# Mutating a minibinder against pyrophosphatase PpaX

The target was pyrophosphatase PpaX from Planococcaceae.

Target sequence: MIKAILFDFDRTIMDRDTALNNYIHEQYERLFQLENIQKQPFIDRFIELDAQGYVWKDVVYSTLIKEWNLPYSMEELVKEYEDNFQKFAVGFPDIEMVLKKLKEQGYLLGLVTNGRVGHQRNNVIKLGIDSLFDCIVVSDEVGMRKPDANIFNYALDILNVLPNEAIYVGDHLINDVQASNDVGMISVWIKDPSYKEDSKADYVINQFDEVFDVVRTIENN

Starting binder sequence: MEYAVVKFRAKKGKNYDPIPIDGSDEFIEKLKEAYEEFGFSVEIESGLSVEEAYEAAKEFLKEIR

Structure prediction before any mutation:
Amino acid sequence: MIKAILFDFDRTIMDRDTALNNYIHEQYERLFQLENIQKQPFIDRFIELDAQGYVWKDVVYSTLIKEWNLPYSMEELVKEYEDNFQKFAVGFPDIEMVLKKLKEQGYLLGLVTNGRVGHQRNNVIKLGIDSLFDCIVVSDEVGMRKPDANIFNYALDILNVLPNEAIYVGDHLINDVQASNDVGMISVWIKDPSYKEDSKADYVINQFDEVFDVVRTIENN
Amino acid sequence: MEYAVVKFRAKKGKNYDPIPIDGSDEFIEKLKEAYEEFGFSVEIESGLSVEEAYEAAKEFLKEIR
């Protein structure tokens, strides 16, 4: 019945908030210990401008350069970010073990992420999980992005499965849950427990390993 | 819950993708200001349900292809 499980990457597999915070602290020490730049206000502004990854680093760094009169070009800082961020990639607990067990149980695994060429793949490789996926779809590589149905159907076609034979796991109510539902996949919302909203997801989990409970529930029907 | 879709139109080159987000009016306005200083014209469609934001994001993606 279920043949495949597809995942979002940021805030589903990768703890992006921790990775970003550690990265900018380290980048500050290398590049931004400049006269009249206080560490914590600068880092707080970077994180604010990043806006949970919604804002491209081009815009983030262009804004910081202007606000703080930084002696770098935007292009230099974006390249530095793209070359070095993956060193700080860190997964949520139990990611590799859960993915390995799902593969051992015979499921195809897919990754579908909105992101830039190279960047997301570098993070997946750093986490040591790239070989566990039967497909990895990055939006800028294929010219399609969530919530567009085309990117989901592209991944399903690679895996050779029907939408109703696939589970989609993500944290974003619009890009992941609503979009996968609209394609006809079984949606799983991985939700921060402090968050009180309801969703139209078929299943709601709070930790990555709860994917096993969802699969078990579906298979025992 | 109330969502917004932030739509970017470049003065030159290609448009950025729409951002369907949940956030305070203050956060969304700061985002708009940042992109406008970067050289975009920014439209915000706000007061949306999840479904309305999803449809608005899909429609904008078709427009900018």

All structures and binding outcomes here were computed, and none was measured.

## 1. P18F

Binder P18, in the second strand, had no lasting contact with the target. With phenylalanine there, predicted binding was stronger, and the mutant became the parent sequence. F18 lay against target R145 and P147, while binder D17 gained a hydrogen bond to target W56. The ring probably helped by covering proline and the aliphatic part of arginine.

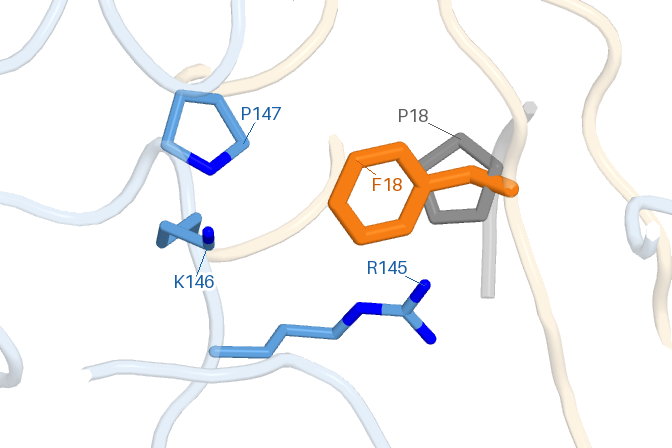
P18F beside target R145, K146 and P147, with the old side chain gray, the new one orange and target residues blue. Here and below, any dashes link polar atoms that lie close in one sampled model; the text follows the consensus of the predictions, so the two can differ.

## 2. L31Y

L31, in the binder's first helix, touched target V55. The tyrosine mutant ranked worse and was dropped. Y31 reached target A51 as well, but binder F18 left target P147 and the D17 hydrogen bond to target W56 disappeared. The larger ring may have disturbed the fit elsewhere.

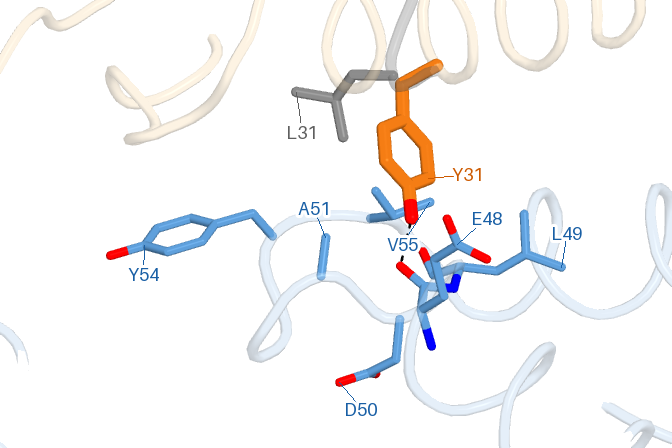
L31Y with target A51, Y54 and V55.

## 3. F18L/Y54L/R65H

Binder F18 covered target R145 and P147. In the second helix, binder Y54 lay among target P147, I174, Q178 and A179 and hydrogen-bonded to D182, while binder R65 paired with target D148. This mutant ranked far worse and was discarded. It could not be placed reliably on the target. Losing the aromatic rings and the arginine together may have been too much.

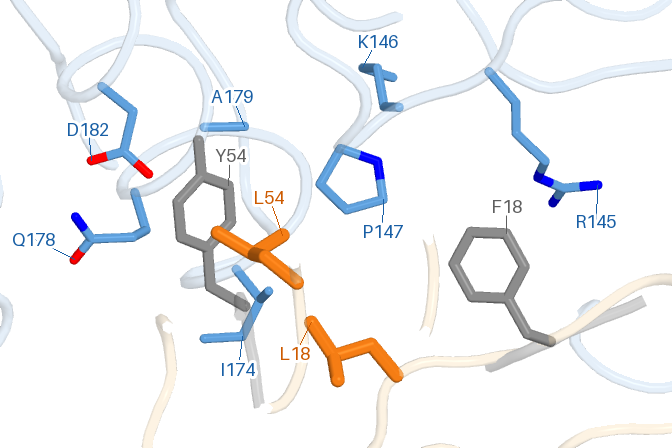
Y54L and F18L with target R145, P147, I174, Q178 and D182.

## 4. I21V

I21, in the binder's second strand, rested against target Y54. The valine mutant was predicted to bind more tightly and became the parent sequence. V21 touched the same tyrosine, so the contacts did not explain the gain. A smaller side chain that still suits a strand may simply have fitted more easily.

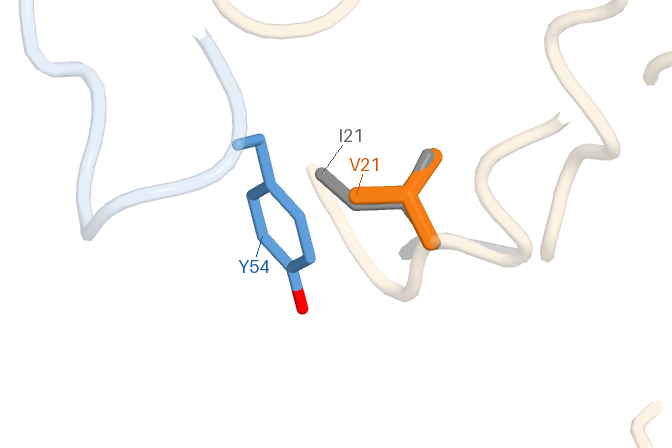
I21V beside target Y54.

## 5. Y3F/D25P/E33K

Y3, in the binder's first strand, touched target L173 and I174; D25 and E33, in its first helix, had no regular partners. The mutant ranked better and was carried forward. F3 kept the same neighbours, P25 and K33 stayed off the target, and binder V50 gained contact with target I174. Dropping a hydroxyl beside hydrophobic residues could have helped, as could effects on the helix, but the mutations were not separated.

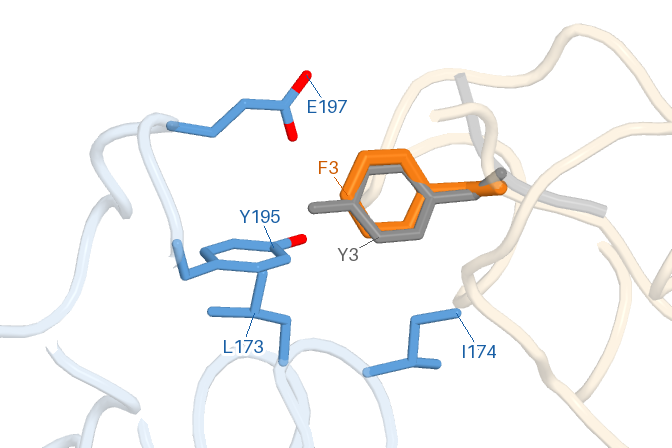
Y3F with target L173, I174, Y195 and E197.

## 6. F8Y/F27Y/F40Q/K58R

Binder F8, in the first strand, and F40, in a loop, both touched target W56. Binder F27 lay along target A51, Q52 and Y54, and binder K58 formed a salt bridge with target D182. Predicted binding was much weaker, so the parent sequence stayed.

Y8 hydrogen-bonded to target W56, Y27 did so to the backbone of target A51, and R58 kept the bridge. However, Q40 left the tryptophan and Y27 lost target Q52 and Y54. The new hydrogen bonds apparently did not repay the lost packing.

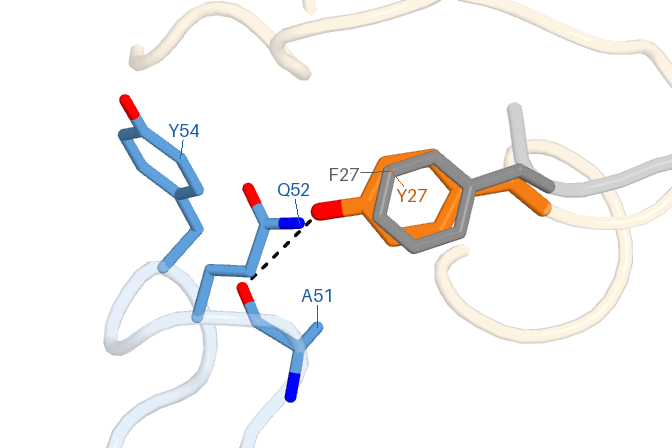
F27Y with target A51, Q52 and Y54.

## 7. D17N/F18M/I19V/Y54M

Binder D17 bonded to target W56 and R145, F18 covered target R145 and P147, and I19 touched target Y54. Binder Y54 sat between target P147 and the helix carrying D182. The mutant ranked about the same and was not kept.

N17 replaced the salt bridge to target R145 with a hydrogen bond, M18 only grazed the target, and V19 kept its partner. M54 preserved the packing without the bond to target D182. That bond therefore seemed dispensable, although the other mutations may have offset its loss.

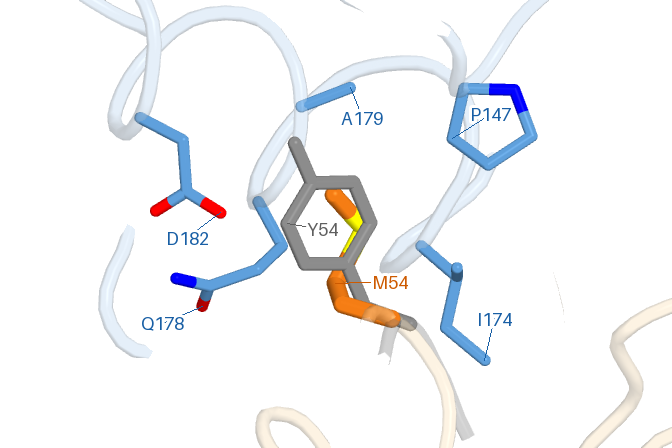
Y54M with target P147, I174, Q178, A179 and D182.

## 8. P20A/F27L/L31I/K58E

Binder P20 touched target I174 and hydrogen-bonded through its backbone to H172. Binder F27 and L31 both met target Y54, with F27 also reaching A51 and Q52, and K58 paired with target D182. Predicted binding was stronger, and all four mutations entered the parent sequence.

A20, L27 and I31 retained their predecessors' contacts. E58 traded the salt bridge for a hydrogen bond to the backbone of target A149, despite the like charge of nearby D148. Binder D22 now hydrogen-bonded to target Y54 and H172, suggesting a better-seated strand, though no single mutation could be credited.

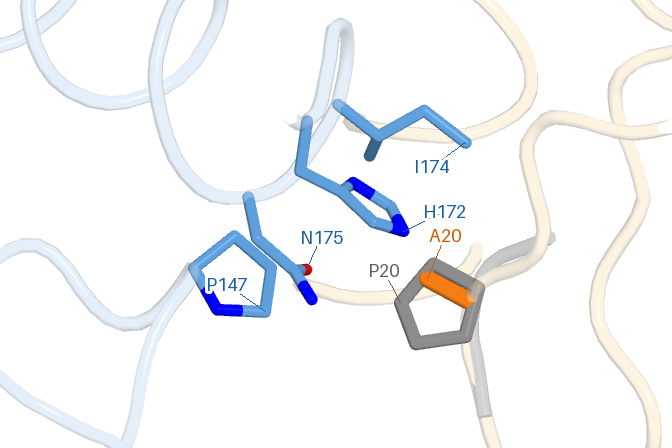
P20A with target P147, H172, I174 and N175.

## 9. K14N/N15L/I19V

The binder's loop residues K14 and N15 had no persistent contacts, while I19 touched target Y54. This combination was predicted to bind more tightly and became the parent sequence. N14 remained free and V19 stayed against the tyrosine, but L15 reached target W56. Extra hydrophobic cover for the tryptophan was a plausible, though unisolated, source of the gain.

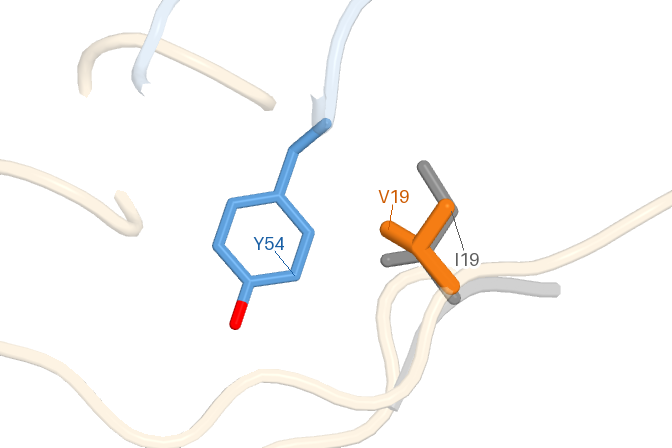
I19V beside target Y54.

## 10. F18W/A20G/L27E

Binder F18 touched target R145, A20 met target H172 and I174, and L27 lay along target A51, Q52 and Y54. The mutant ranked far worse and was set aside. W18 contacted target P147 instead, G20 merely brushed the surface, and E27 lost its partners. Binder D22 also lost hydrogen bonds to target Y54 and H172. A flexible glycine in the strand and a charge in place of leucine could each have loosened the interface.

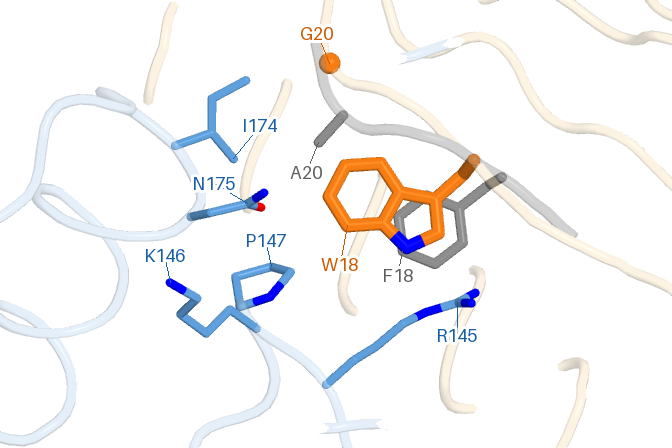
A20G and F18W with target R145, P147, I174 and N175.

## 11. F8A/F38Y/V50L

Binder F8 touched target W56; F38, in the first helix, met target V59 and S62; and V50, in the second, met target L173 and I174. The mutant was predicted to bind much more weakly and was dropped. Y38 added target D58 and L50 added Q178, but both A8 and binder L15 lost the tryptophan. Uncovering it probably cost more than the added contacts returned.

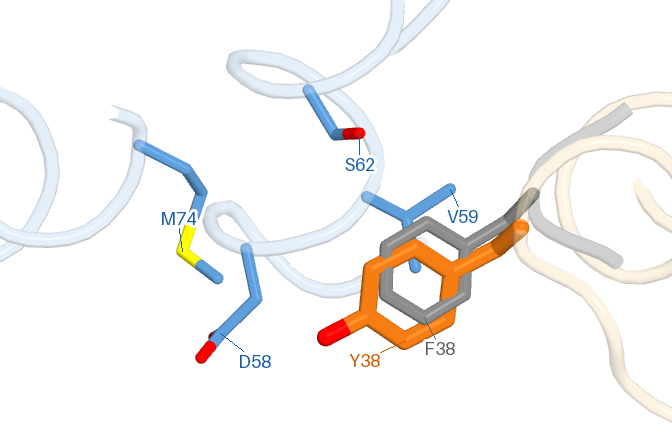
F38Y with target D58, V59, S62 and M74.

## 12. D17T/I31L/V50E

Binder D17 paired with target R145, I31 touched target Y54 and V55, and V50 lay against target L173 and I174. These mutations ranked far worse and were not kept. No dependable binding arrangement emerged. Leucine 31 had served in earlier parent sequences, so suspicion fell more on the loss of aspartate and on placing glutamate against a hydrophobic patch.

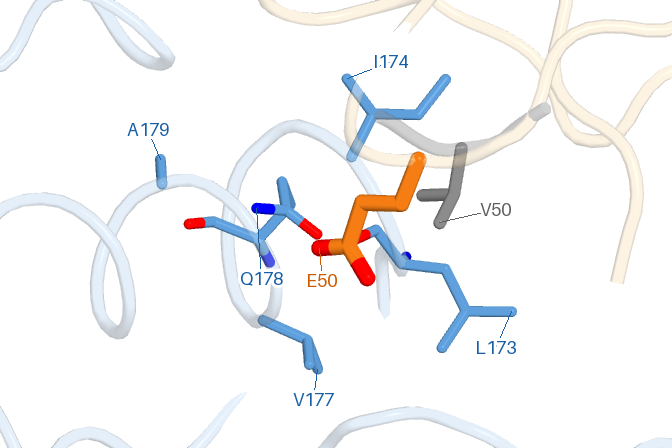
V50E, with the mutant laid onto the earlier design's pose, near target L173, I174 and Q178.

## 13. L15I/I31M/E58L

Binder L15 touched target W56, I31 met target Y54 and V55, and E58 hydrogen-bonded to the backbone of target D148 and A149. Predicted binding was weaker, leaving the parent sequence unchanged. I15 kept the tryptophan, M31 lost target V55, and L58 touched target P147 but could not make the side-chain hydrogen bonds. The salt bridge from binder D17 to target R145 also vanished, so lost polar interactions may have contributed.

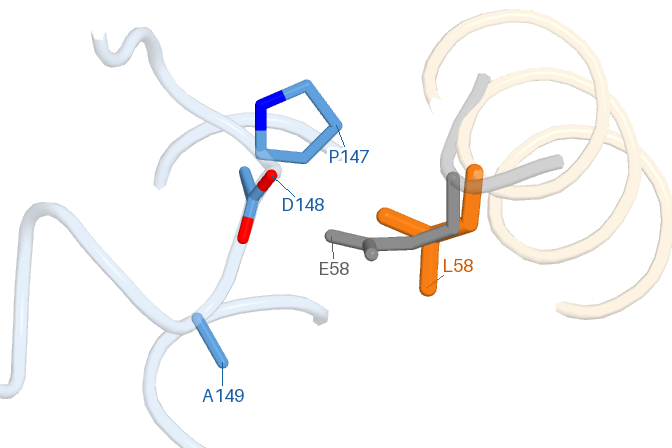
E58L with target P147, D148 and A149.

## 14. A20K/Y35G/R65H

Binder A20 sat against target H172 and I174, and R65 paired with target D148. Y35, in the binder's first helix, covered target V55, W56 and V59 and hydrogen-bonded to the backbone of target Y54 and W56. The mutant ranked far worse and was discarded. Its position on the target was uncertain. Glycine removed a well-connected side chain and may have weakened the helix, while lysine may have crowded the strand.

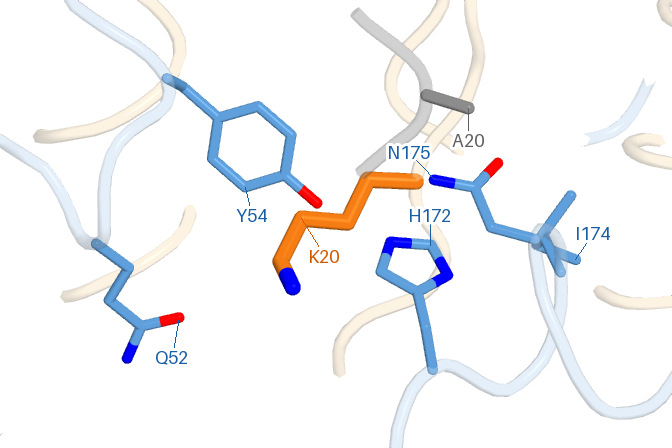
A20K with target Y54, H172, I174 and N175.

## 15. A20V/V21M/A34G

Binder A20 met target H172 and I174, V21 touched target Y54, and A34, in the first helix, touched target V55. Predicted binding was much weaker, and the parent sequence stood. V20 and M21 kept their partners, but G34 lost target V55 and only skimmed V59. Contacts from binder M1 and F3 to target L173, and from F8 to W56, also disappeared. Added strand bulk or a less stable helix could have been responsible.

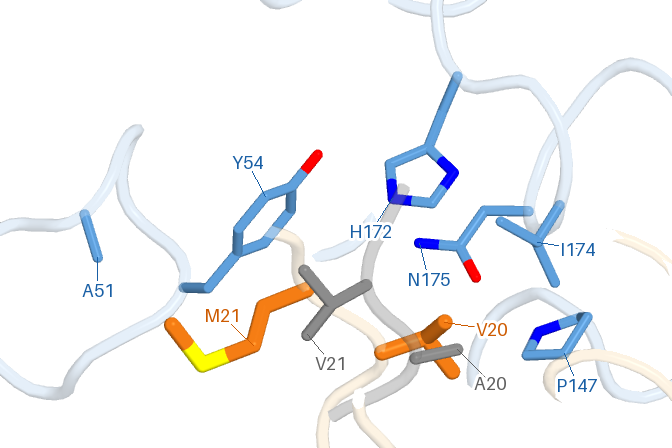
A20V and V21M with target Y54, H172, I174 and N175.

## 16. A57D

A57, in the binder's second helix, rested against target P147. With aspartate alone introduced, the mutant ranked far worse and was dropped. No reliable complex was predicted. This close, nonpolar contact probably offered neither room nor a partner for a carboxylate.

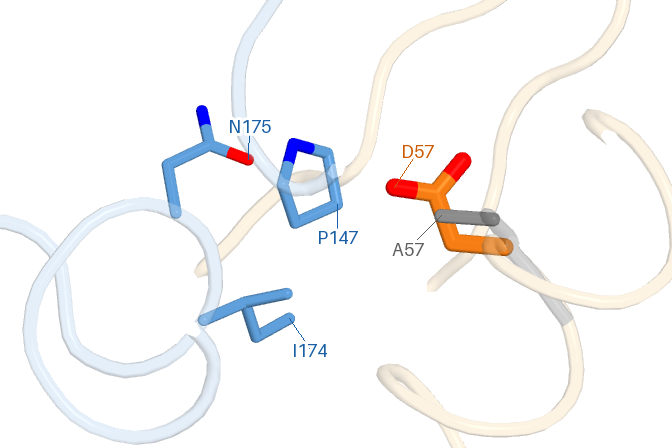
A57D with target P147, I174 and N175.

## 17. M1K/A20S/E37K

Binder M1 touched target L173, Y195 and E197, A20 met target H172 and I174, and E37 lay near the like-charged target E67. The mutant was predicted to bind far more weakly and was not retained. The binder shifted on the target: K1 lost contact, S20 moved to target W56, and K37 paired with target D182. That salt bridge belonged to a different arrangement and apparently did not compensate for abandoning the original one.

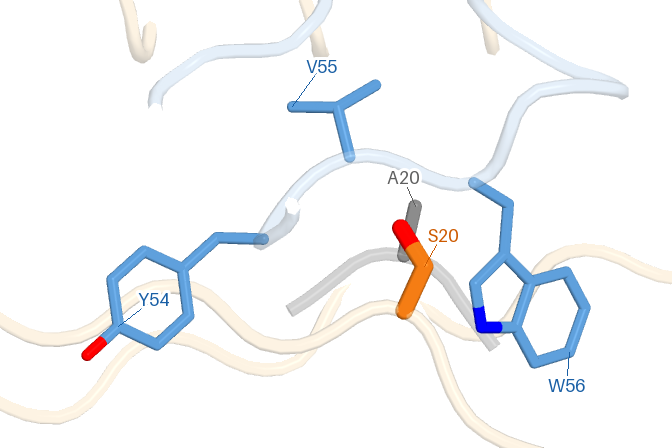
A20S, with the old binder laid onto the new pose, near target Y54, V55 and W56.

## 18. M1T/D22E/L61V

Binder M1 touched target L173, Y195 and E197; D22 hydrogen-bonded to target Y54, H172 and L173; and L61 touched target D148. Predicted binding was essentially unchanged, and the parent sequence was kept. T1 retained only target Y195, and V61 still met D148. E22 kept the backbone-mediated bonds to target Y54 and L173 but lost the others. These positions seemed to tolerate some change, at least in combination.

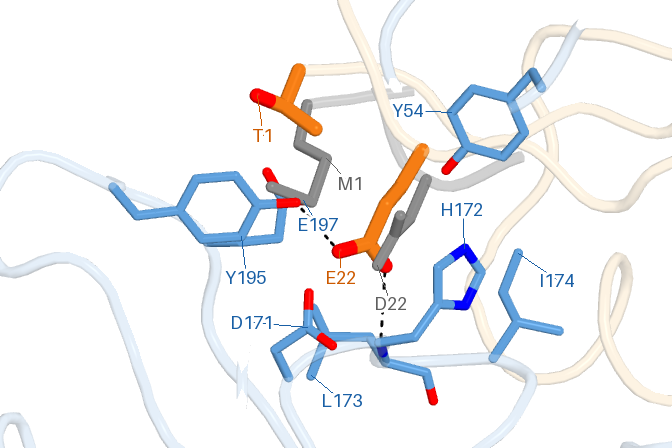
D22E and M1T with target Y54, H172, L173, Y195 and E197.

## The final design

The best design was mutant 9, which ranked far better than the start and had a confidently predicted interface. It carried Y3F/K14N/N15L/P18F/I19V/P20A/I21V/D25P/F27L/L31I/E33K/K58E.

Final binder sequence: MEFAVVKFRAKKGNLYDFVAVDGSPELIEKIKKAYEEFGFSVEIESGLSVEEAYEAAEEFLKEIR

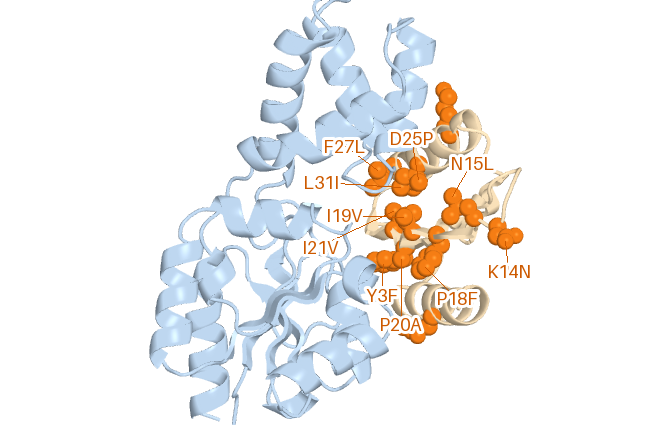
The final complex, with the target pale blue, the binder pale orange and side chains that differ from the start as orange spheres.

## What this target wanted from a binder

The predictions favored hydrophobic cover for target Y54, V55 and W56. Binder F8, L15, Y35 and F40 surrounded the tryptophan, with Y35 also bonding to the target backbone. Compact aliphatic residues, V19, V21, L27 and I31, lined the tyrosine, and A34 and F38 extended the packing to target V55 and V59.

Across the site, they favored nonpolar binder F3, A20 and V50 against target I174, phenylalanine at 18 against target R145, and a small, uncharged A57 against target P147. Binder position 54 accepted tyrosine or, in one combination, methionine. The favored polar contacts joined binder D17 to target R145, D22 to Y54 and H172, E51 to K200, R65 to D148, and E58 to the backbone of D148 and A149.

The clearest things to avoid, each tested alone, were aspartate at binder position 57 and tyrosine at 31. Combined mutants also argued, less directly, against uncovering target W56, putting charges at binder positions 27 or 50, introducing glycine at 34 or 35, and replacing A20 with glycine, serine, valine or lysine.